Student: The target is acyl carrier protein from Curvibacter: MNIEHQVQQILIDKFHVDRALIQPGATLQDLGLDSLSLMEFVFALEDAFTVRIPEERVESARERLTLEELCSIIREHVGQHSAA

The starting nanobody, numbered sequentially, is: QVQLVESGGGSVQAGGSLRLSCAASGSISSFNIVGWFRQAPGKEREGVAALDTADGNTYYANSVKGRFTVSLDNAKNTVYLQMNSLKPEDTALYYCAALRMWRLSSGRPQVRLYWGQGTQVTVSA

This is the structural model for those sequences.
């Protein structure tokens, strides 16, 4: 499963993000998503990958994540789900 | 564990108004975005409204623009959805939602979308 490719396809197909904006180092805000669309995007990813993200201790807040970082989070939890 | 608890749902005639509330157990200002989704019977859950906690900007689905207003009261740790000019197609289970992006002490990035249990809104013709 190529998570990066699937995430890119979701951005293009469901959120109509310009392909030129889709770069690993782009922040999620750089993709042109407003806050509602960003919440919808995260929801769509959780649904598409059936991921279970455990609650972890919050040490800082309101960070900005890159697309590459988001894909890394998904990959980590999809692997944990598959190993179960 | 963050908990989001919705209230304020109910039945109303078309053209009426309702105000939904969502109380958070943790500091709501620690979330990047707070907002509302809804799910009508037989439909996928969809975004309704969102508020960016850093700048206070609000965003709405096209179907609710001009009728719904999302707001945040930091002192009460509560998110609101004011719903005016309600239509039968607004009938749905409404969920409070919050998005948090953070980093662990190791520097590892984290993201989580939190959900309430939902409050039913029913709009009759």
């Amino acid at each position: 499963m190529n998570i990066e490719h699937q995430v890119q396809q979701i951005l293009i197909d469901k959120f109509h993000v310009d392909r030129a904006l889709i770069q690993p180092g782009a922040t999620l805000q750089d993709l042109g998503l407003d806050s509602l669309s960003l919440m919808e995007f995260v929801f769509a990813l959780e649904d598409a990958f059936t991921v279970r993200i455990p609650e972890e201790r919050v040490e800082s807040a309101r960070e900005r994540l890159t697309l590459e970082e988001l894909c890394s989070i998904i990959r980590e939890h999809v692997g944990q789900h598959s190993a179960a | 564990q963050v908990q989001l608890v919705e209230s304020g749902g109910g039945s109303v005639q078309a053209g009426g108004s309702l105000r939904l509330s969502c109380a958070a157990s943790g500091s709501i200002s620690s979330f990047n975005i707070v907002g509302w989704f809804r799910q009508a019977p037989g439909k996928e859950r969809e975004g309704v409204a969102a508020l960016d906690t850093a700048d206070g900007n609000t965003y709405y689905a096209n179907s609710v623009k001009g009728r719904f207003t999302v707001s945040l009261d930091n002192a009460k740790n509560t998110v609101y959805l004011q719903m005016n000019s309600l239509k039968p197609e607004d009938t749905a289970l409404y969920y409070c939602a919050a998005l948090r992006m953070w980093r662990l002490s190791s520097g590892r990035p984290q993201v989580r979308l939190y959900w309430g249990q939902g409050t039913q809104v029913t709009v009759s013709a």

Tutor: Every structure and binding effect here is computed, not measured.

Student: What do F31->W, I33->S and V34->W do to the nanobody?

Tutor: The mutant underperforms in silico. In CDR1, I33 packs against target S35, L38 and M39; serine hydrogen-bonds to S35 but gives up L38. Lost hydrophobic contact may outweigh the new bond, though the tryptophans could contribute. The starting design remains the parent.

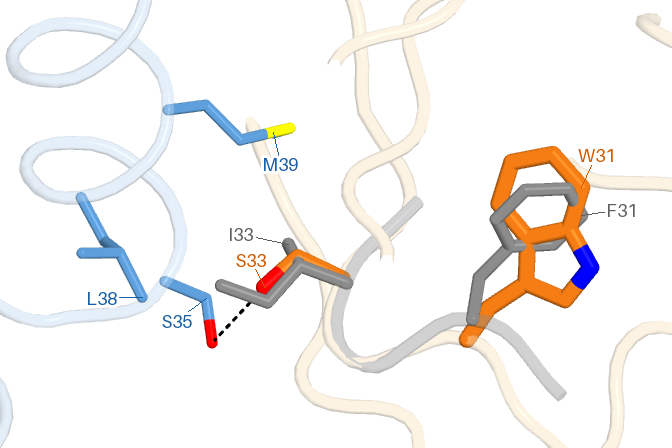
I33->S and F31->W near target S35, L38 and M39, with old side chains gray, new ones orange and target residues blue. Here and below, any dashes link polar atoms that lie close in one sampled model; the discussion ignores those that don't recur across predictions.

Student: What about A50->G, D52->E and A98->V?

Tutor: That is far inferior by the score. A50 in CDR2 rests on target S35 and L36, while the other two only graze the target. The mutant has no reliably modelled placement, so contacts cannot explain the drop.

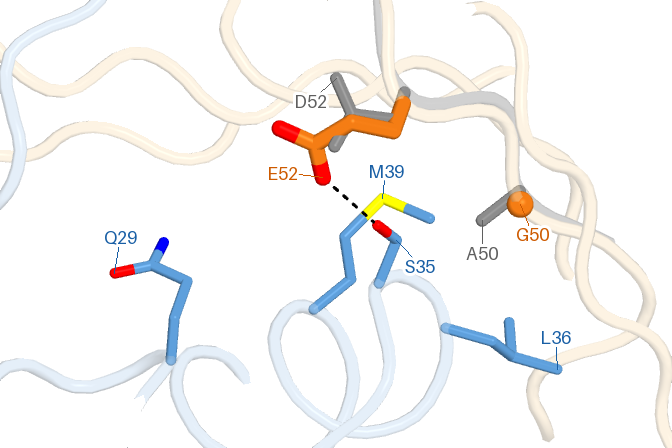
A50->G and D52->E near target S35, L36 and M39.

Student: And A50->S with L113->D?

Tutor: The pair is computed to be unfavorable. Serine adds hydrogen bonds to target S35 and L36, but CDR3 position 113 loses its packing on target V42 and F43. Aspartate forms a salt bridge with target R52 yet sits near the like-charged E46, probably a poor trade.

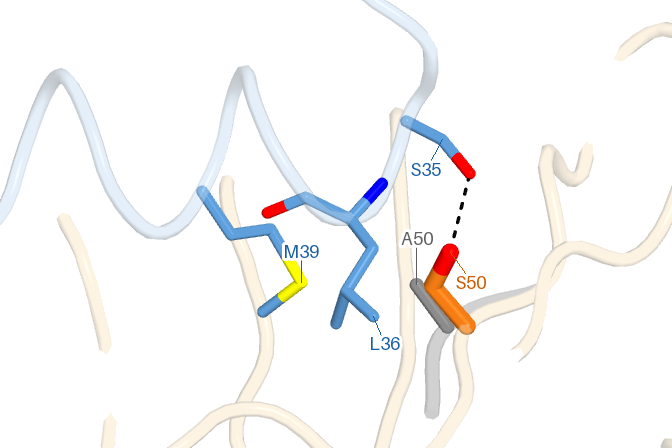
A50->S beside target S35, L36 and M39.

Student: How do R100->I and Q110->G fare in CDR3?

Tutor: They are predicted to bind much more tightly, and this mutant becomes the parent. Position 100 moves from target V58 to A61, while glycine, like glutamine, hardly meets the target. Binder W102 gains target E56, and R103 gains L65. Glycine may let the loop settle differently, but neither swap is isolated.

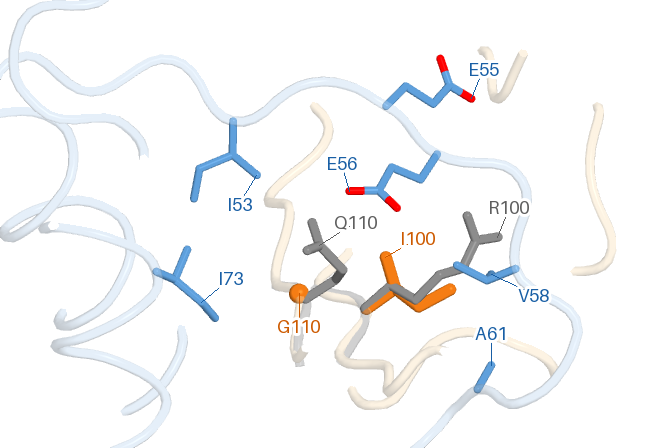
R100->I and Q110->G near target E56, V58, A61 and I73.

Student: What happens with S29->N, R103->N and L113->M?

Tutor: Predicted binding is weaker. R103 forms salt bridges with target E63 and E69; asparagine instead hydrogen-bonds to E59, S60 and R62, which may not replace the charge pairing. Binder position 29 also loses its bond to target R62, and 113 leaves F43.

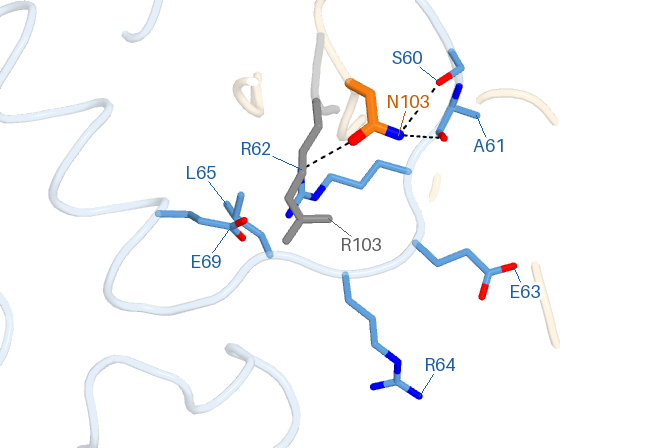
R103->N near target S60, R62, E63 and E69.

Student: Suppose we take W102->H and S105->V?

Tutor: The result is strongly unfavorable in the calculation. Histidine keeps target V58 but loses E56, while valine gains contacts with target R57 and E59. Binder I100 also leaves target A61. These mixed shifts do not clearly explain so large a drop.

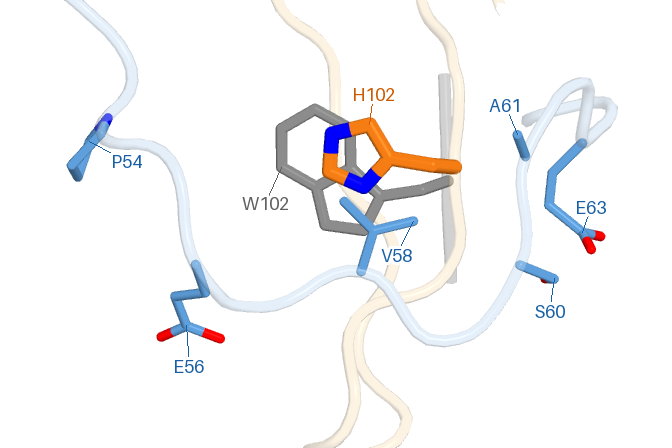
W102->H near target E56, V58 and A61.

Student: How about T53->E, A98->V, R103->G and Y114->L?

Tutor: This mutant underperforms badly in silico. E53 gains a salt bridge to target R62, but glycine forfeits both bridges at 103, and leucine drops Y114's hydrogen bond to target E55. Losing arginine is a plausible cause, among four swaps.

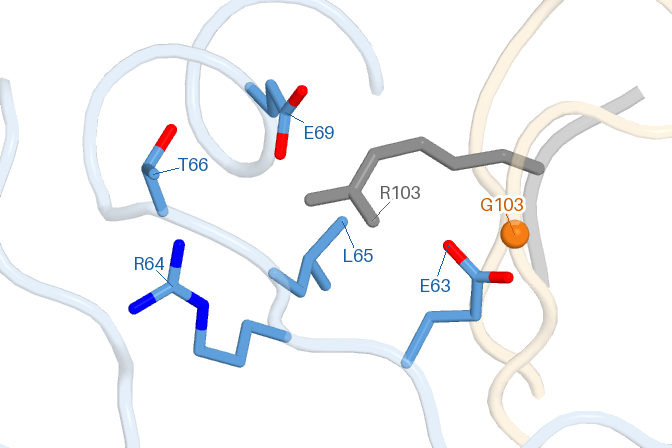
R103->G near target E63, L65 and E69.

Student: What of F31->Q, N32->Y, D52->Y and M101->Y?

Tutor: By the score, they are inferior. Y101 touches more of the target's R62 to L65 loop, but loses L38 and methionine's backbone bond to E63. Binder position 32 lets go of that loop too. A bulky ring may disturb the backbone pairing.

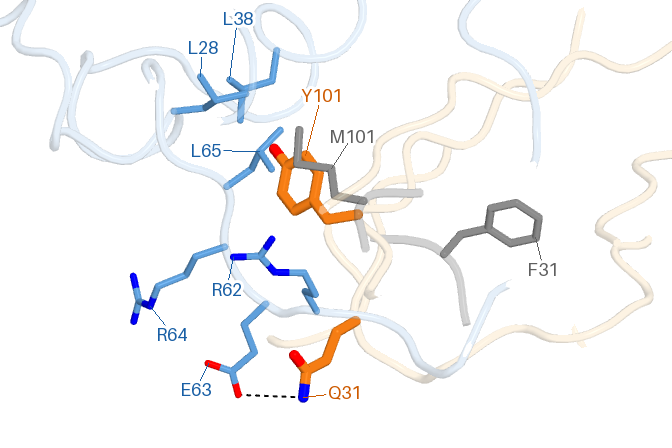
M101->Y and F31->Q near target L38, R62, E63 and L65.

Student: And L99->A, R103->P and Y114->N?

Tutor: Much weaker binding is predicted. Alanine cannot match L99's reach across target L38, M39 and V42. Proline removes the salt bridges at 103, and asparagine loses target E55. Hydrophobic and polar contacts vanish together, so the cause may be shared.

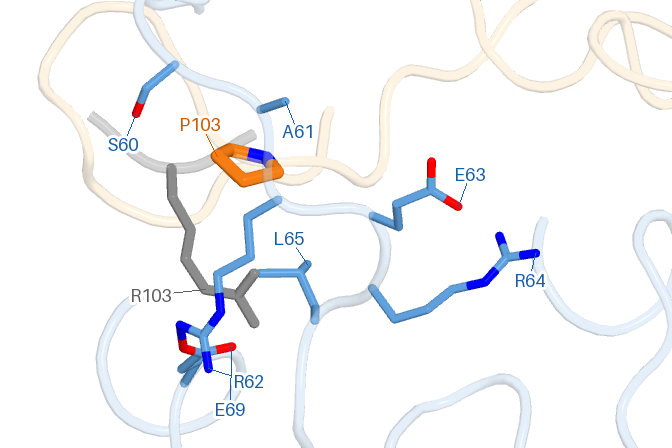
R103->P near target S60, E63 and E69.

Student: What comes of I100->R, M101->I, W102->H and L104->V?

Tutor: The mutant outperforms the parent in silico and replaces it. The restored R100 forms a salt bridge with target E55, H102 hydrogen-bonds to E56, and V104 lies against E56. I101 keeps the backbone bonds to target R62 and E63. The acidic loop plausibly welcomes these polar partners. H102 appeared in a much poorer mutant earlier, so context seems to matter.

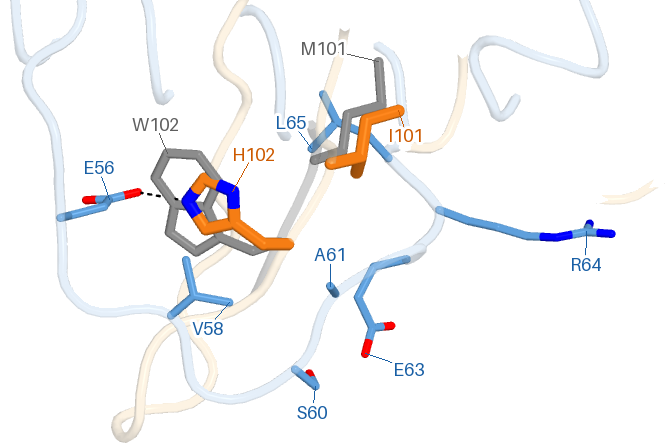
M101->I and W102->H near target E56, V58, E63 and L65.

Student: Next, S30->T, I101->T and L113->I?

Tutor: The score is essentially unchanged, so the parent stays. T101, branched like isoleucine, retains both backbone bonds and contact with target L65. I113 still covers target V42 and F43, and position 30 remains peripheral. Preserving those contacts may explain the tolerance.

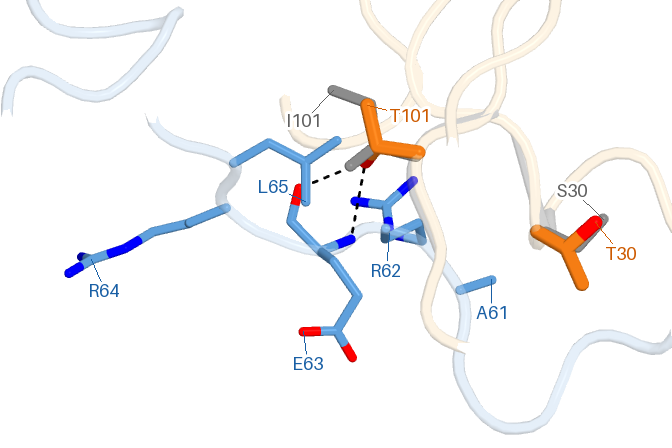
I101->T and S30->T near target R62, E63 and L65.

Student: What do Y59->N, I101->A and R112->E give?

Tutor: They are computed to be very unfavorable. R112 pairs with target E55 and bonds to the backbone of I53; glutamate loses both and lies near E56, suggesting repulsion. A101 keeps its backbone bonds but loses target R64, while N59 trades packing on target S35 for a hydrogen bond.

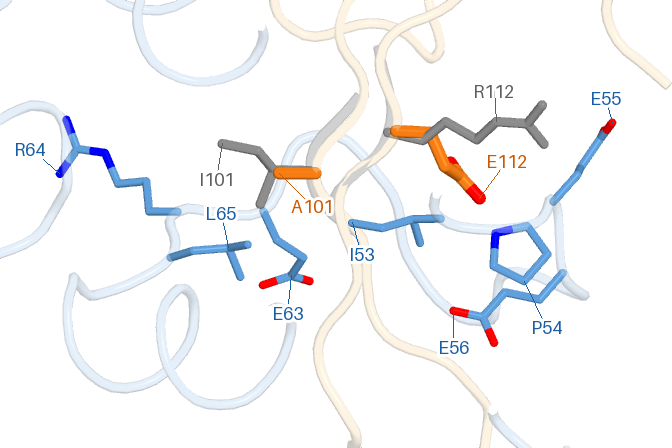
I101->A and R112->E near target I53, E55, E56 and R64.

Student: And I33->T, Y59->T, R103->M and L113->M?

Tutor: That combination is inferior by the score. M103 keeps the backbone bonds to target E59 and S60 but cannot form salt bridges, again suggesting that charge matters here. Binder position 113 also loses target F43, 33 loses L38, and 59 loses S35.

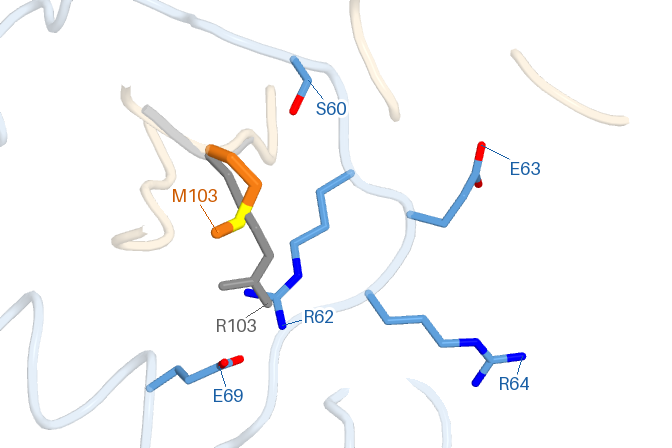
R103->M near target S60, R62, E63 and E69.

Student: How does I101->M with G110->S do?

Tutor: It is predicted to bind far more weakly. Methionine loses the backbone bond to target R62, and binder H102 detaches from target E56. Serine makes little contact itself. Earlier parents accommodated M101, so replacing glycine may unsettle the loop, though that is only an inference.

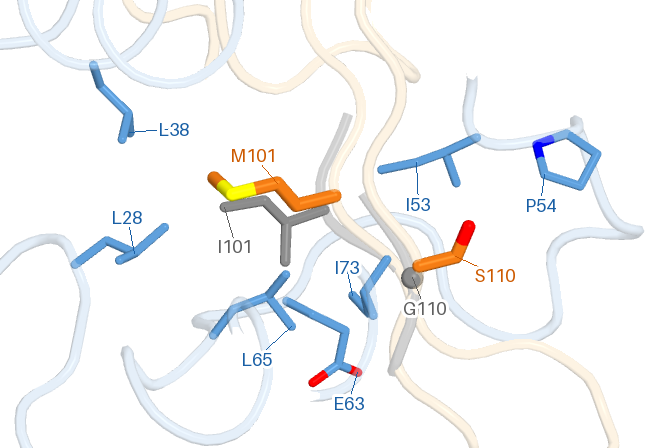
I101->M and G110->S near target P54, E63, L65 and I73.

Student: What about I33->V, V111->I and Y114->V?

Tutor: This mutant is superior by the score and becomes the parent. The larger I111 reaches target V42 as well as L65 and I73, plausibly filling that hydrophobic patch better. V33 loses target L38 and V114 loses E55, so neither contact appears essential, which tempers their role in earlier drops.

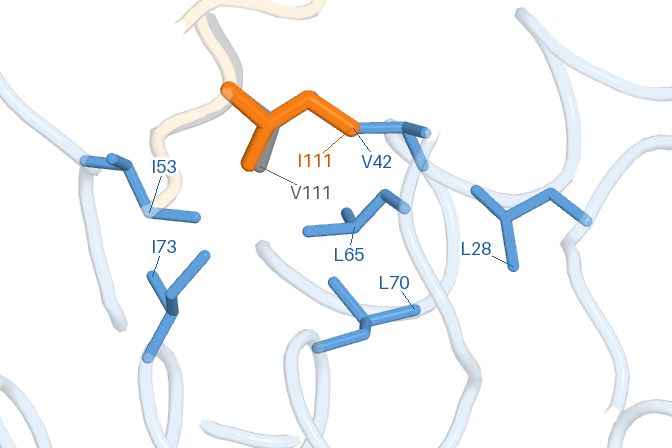
V111->I among target V42, L65 and I73.

Student: And N57->S, I101->E and H102->W?

Tutor: In silico, they underperform by a wide margin. E101 puts negative charge beside target E63 and L65 and loses the backbone bond to R62. W102 gives up the hydrogen bond to target E56, while binder position 57 stays uninvolved. Since earlier parents carried W102, glutamate is the likelier problem.

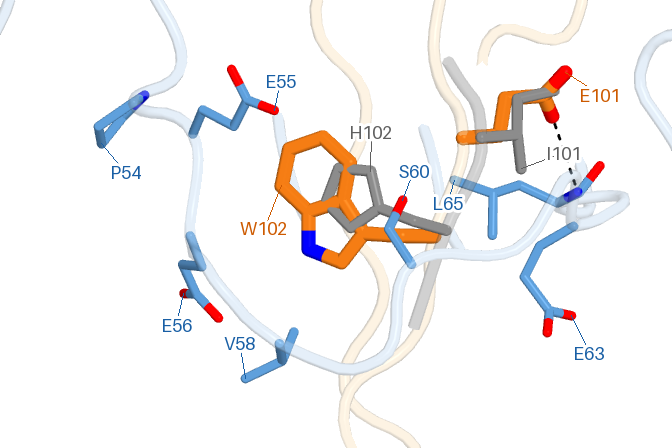
I101->E and H102->W near target E56, V58, E63 and L65.

Student: What happens with H102->S and R108->Y?

Tutor: The computed effect is strongly unfavorable. Serine keeps only target V58, and tyrosine exchanges a salt bridge with target E56 for a hydrogen bond to E76. E56 thus loses two partners, a plausible cost.

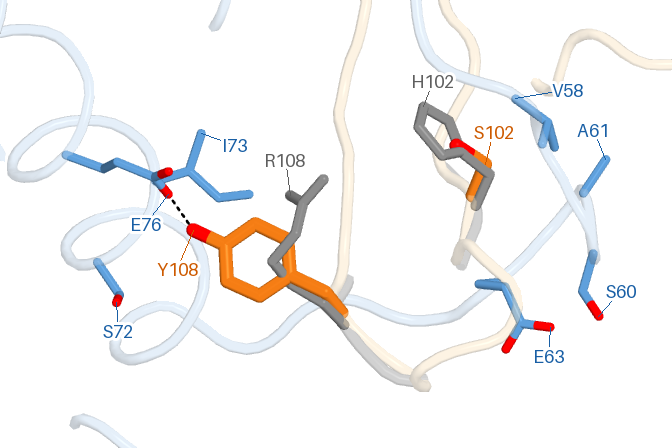
H102->S and R108->Y near target V58, S60 and E76.

Student: Which design is best overall?

Tutor: The one carrying I33->V, M101->I, W102->H, L104->V, Q110->G, V111->I and Y114->V. It is confidently modelled and predicted to bind much more tightly than the start: QVQLVESGGGSVQAGGSLRLSCAASGSISSFNVVGWFRQAPGKEREGVAALDTADGNTYYANSVKGRFTVSLDNAKNTVYLQMNSLKPEDTALYYCAALRIHRVSSGRPGIRLVWGQGTQVTVSA

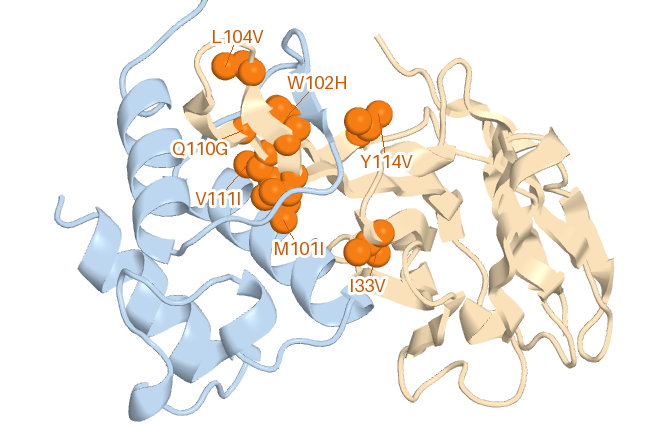
The final complex, with the target pale blue, the binder pale orange and changed side chains as orange spheres.

Student: So what does this target want from a binder?

Tutor: The predictions favor a CDR3 that meets hydrophobic surface with hydrophobic side chains: binder L99 on target L38, M39 and V42, I111 on V42, L65 and I73, and leucine or isoleucine at 113 on V42 and F43. Binder V33, F37, A50 and Y59 extend the interface along target D34 to E40.

For the target's acidic residues, they favor positive or hydrogen-bonding partners: R103 for E63 and E69, R100 and R112 for E55, and H102 and R108 for E56. Binder position 101 suits a modest uncharged side chain that preserves backbone pairing with target R62 and E63, and 110 suits glycine.

They disfavor acidic residues at binder positions 101, 112 and 113, replacing R103, and cutting back L99. Because the swaps come in groups, each of these preferences remains an inference.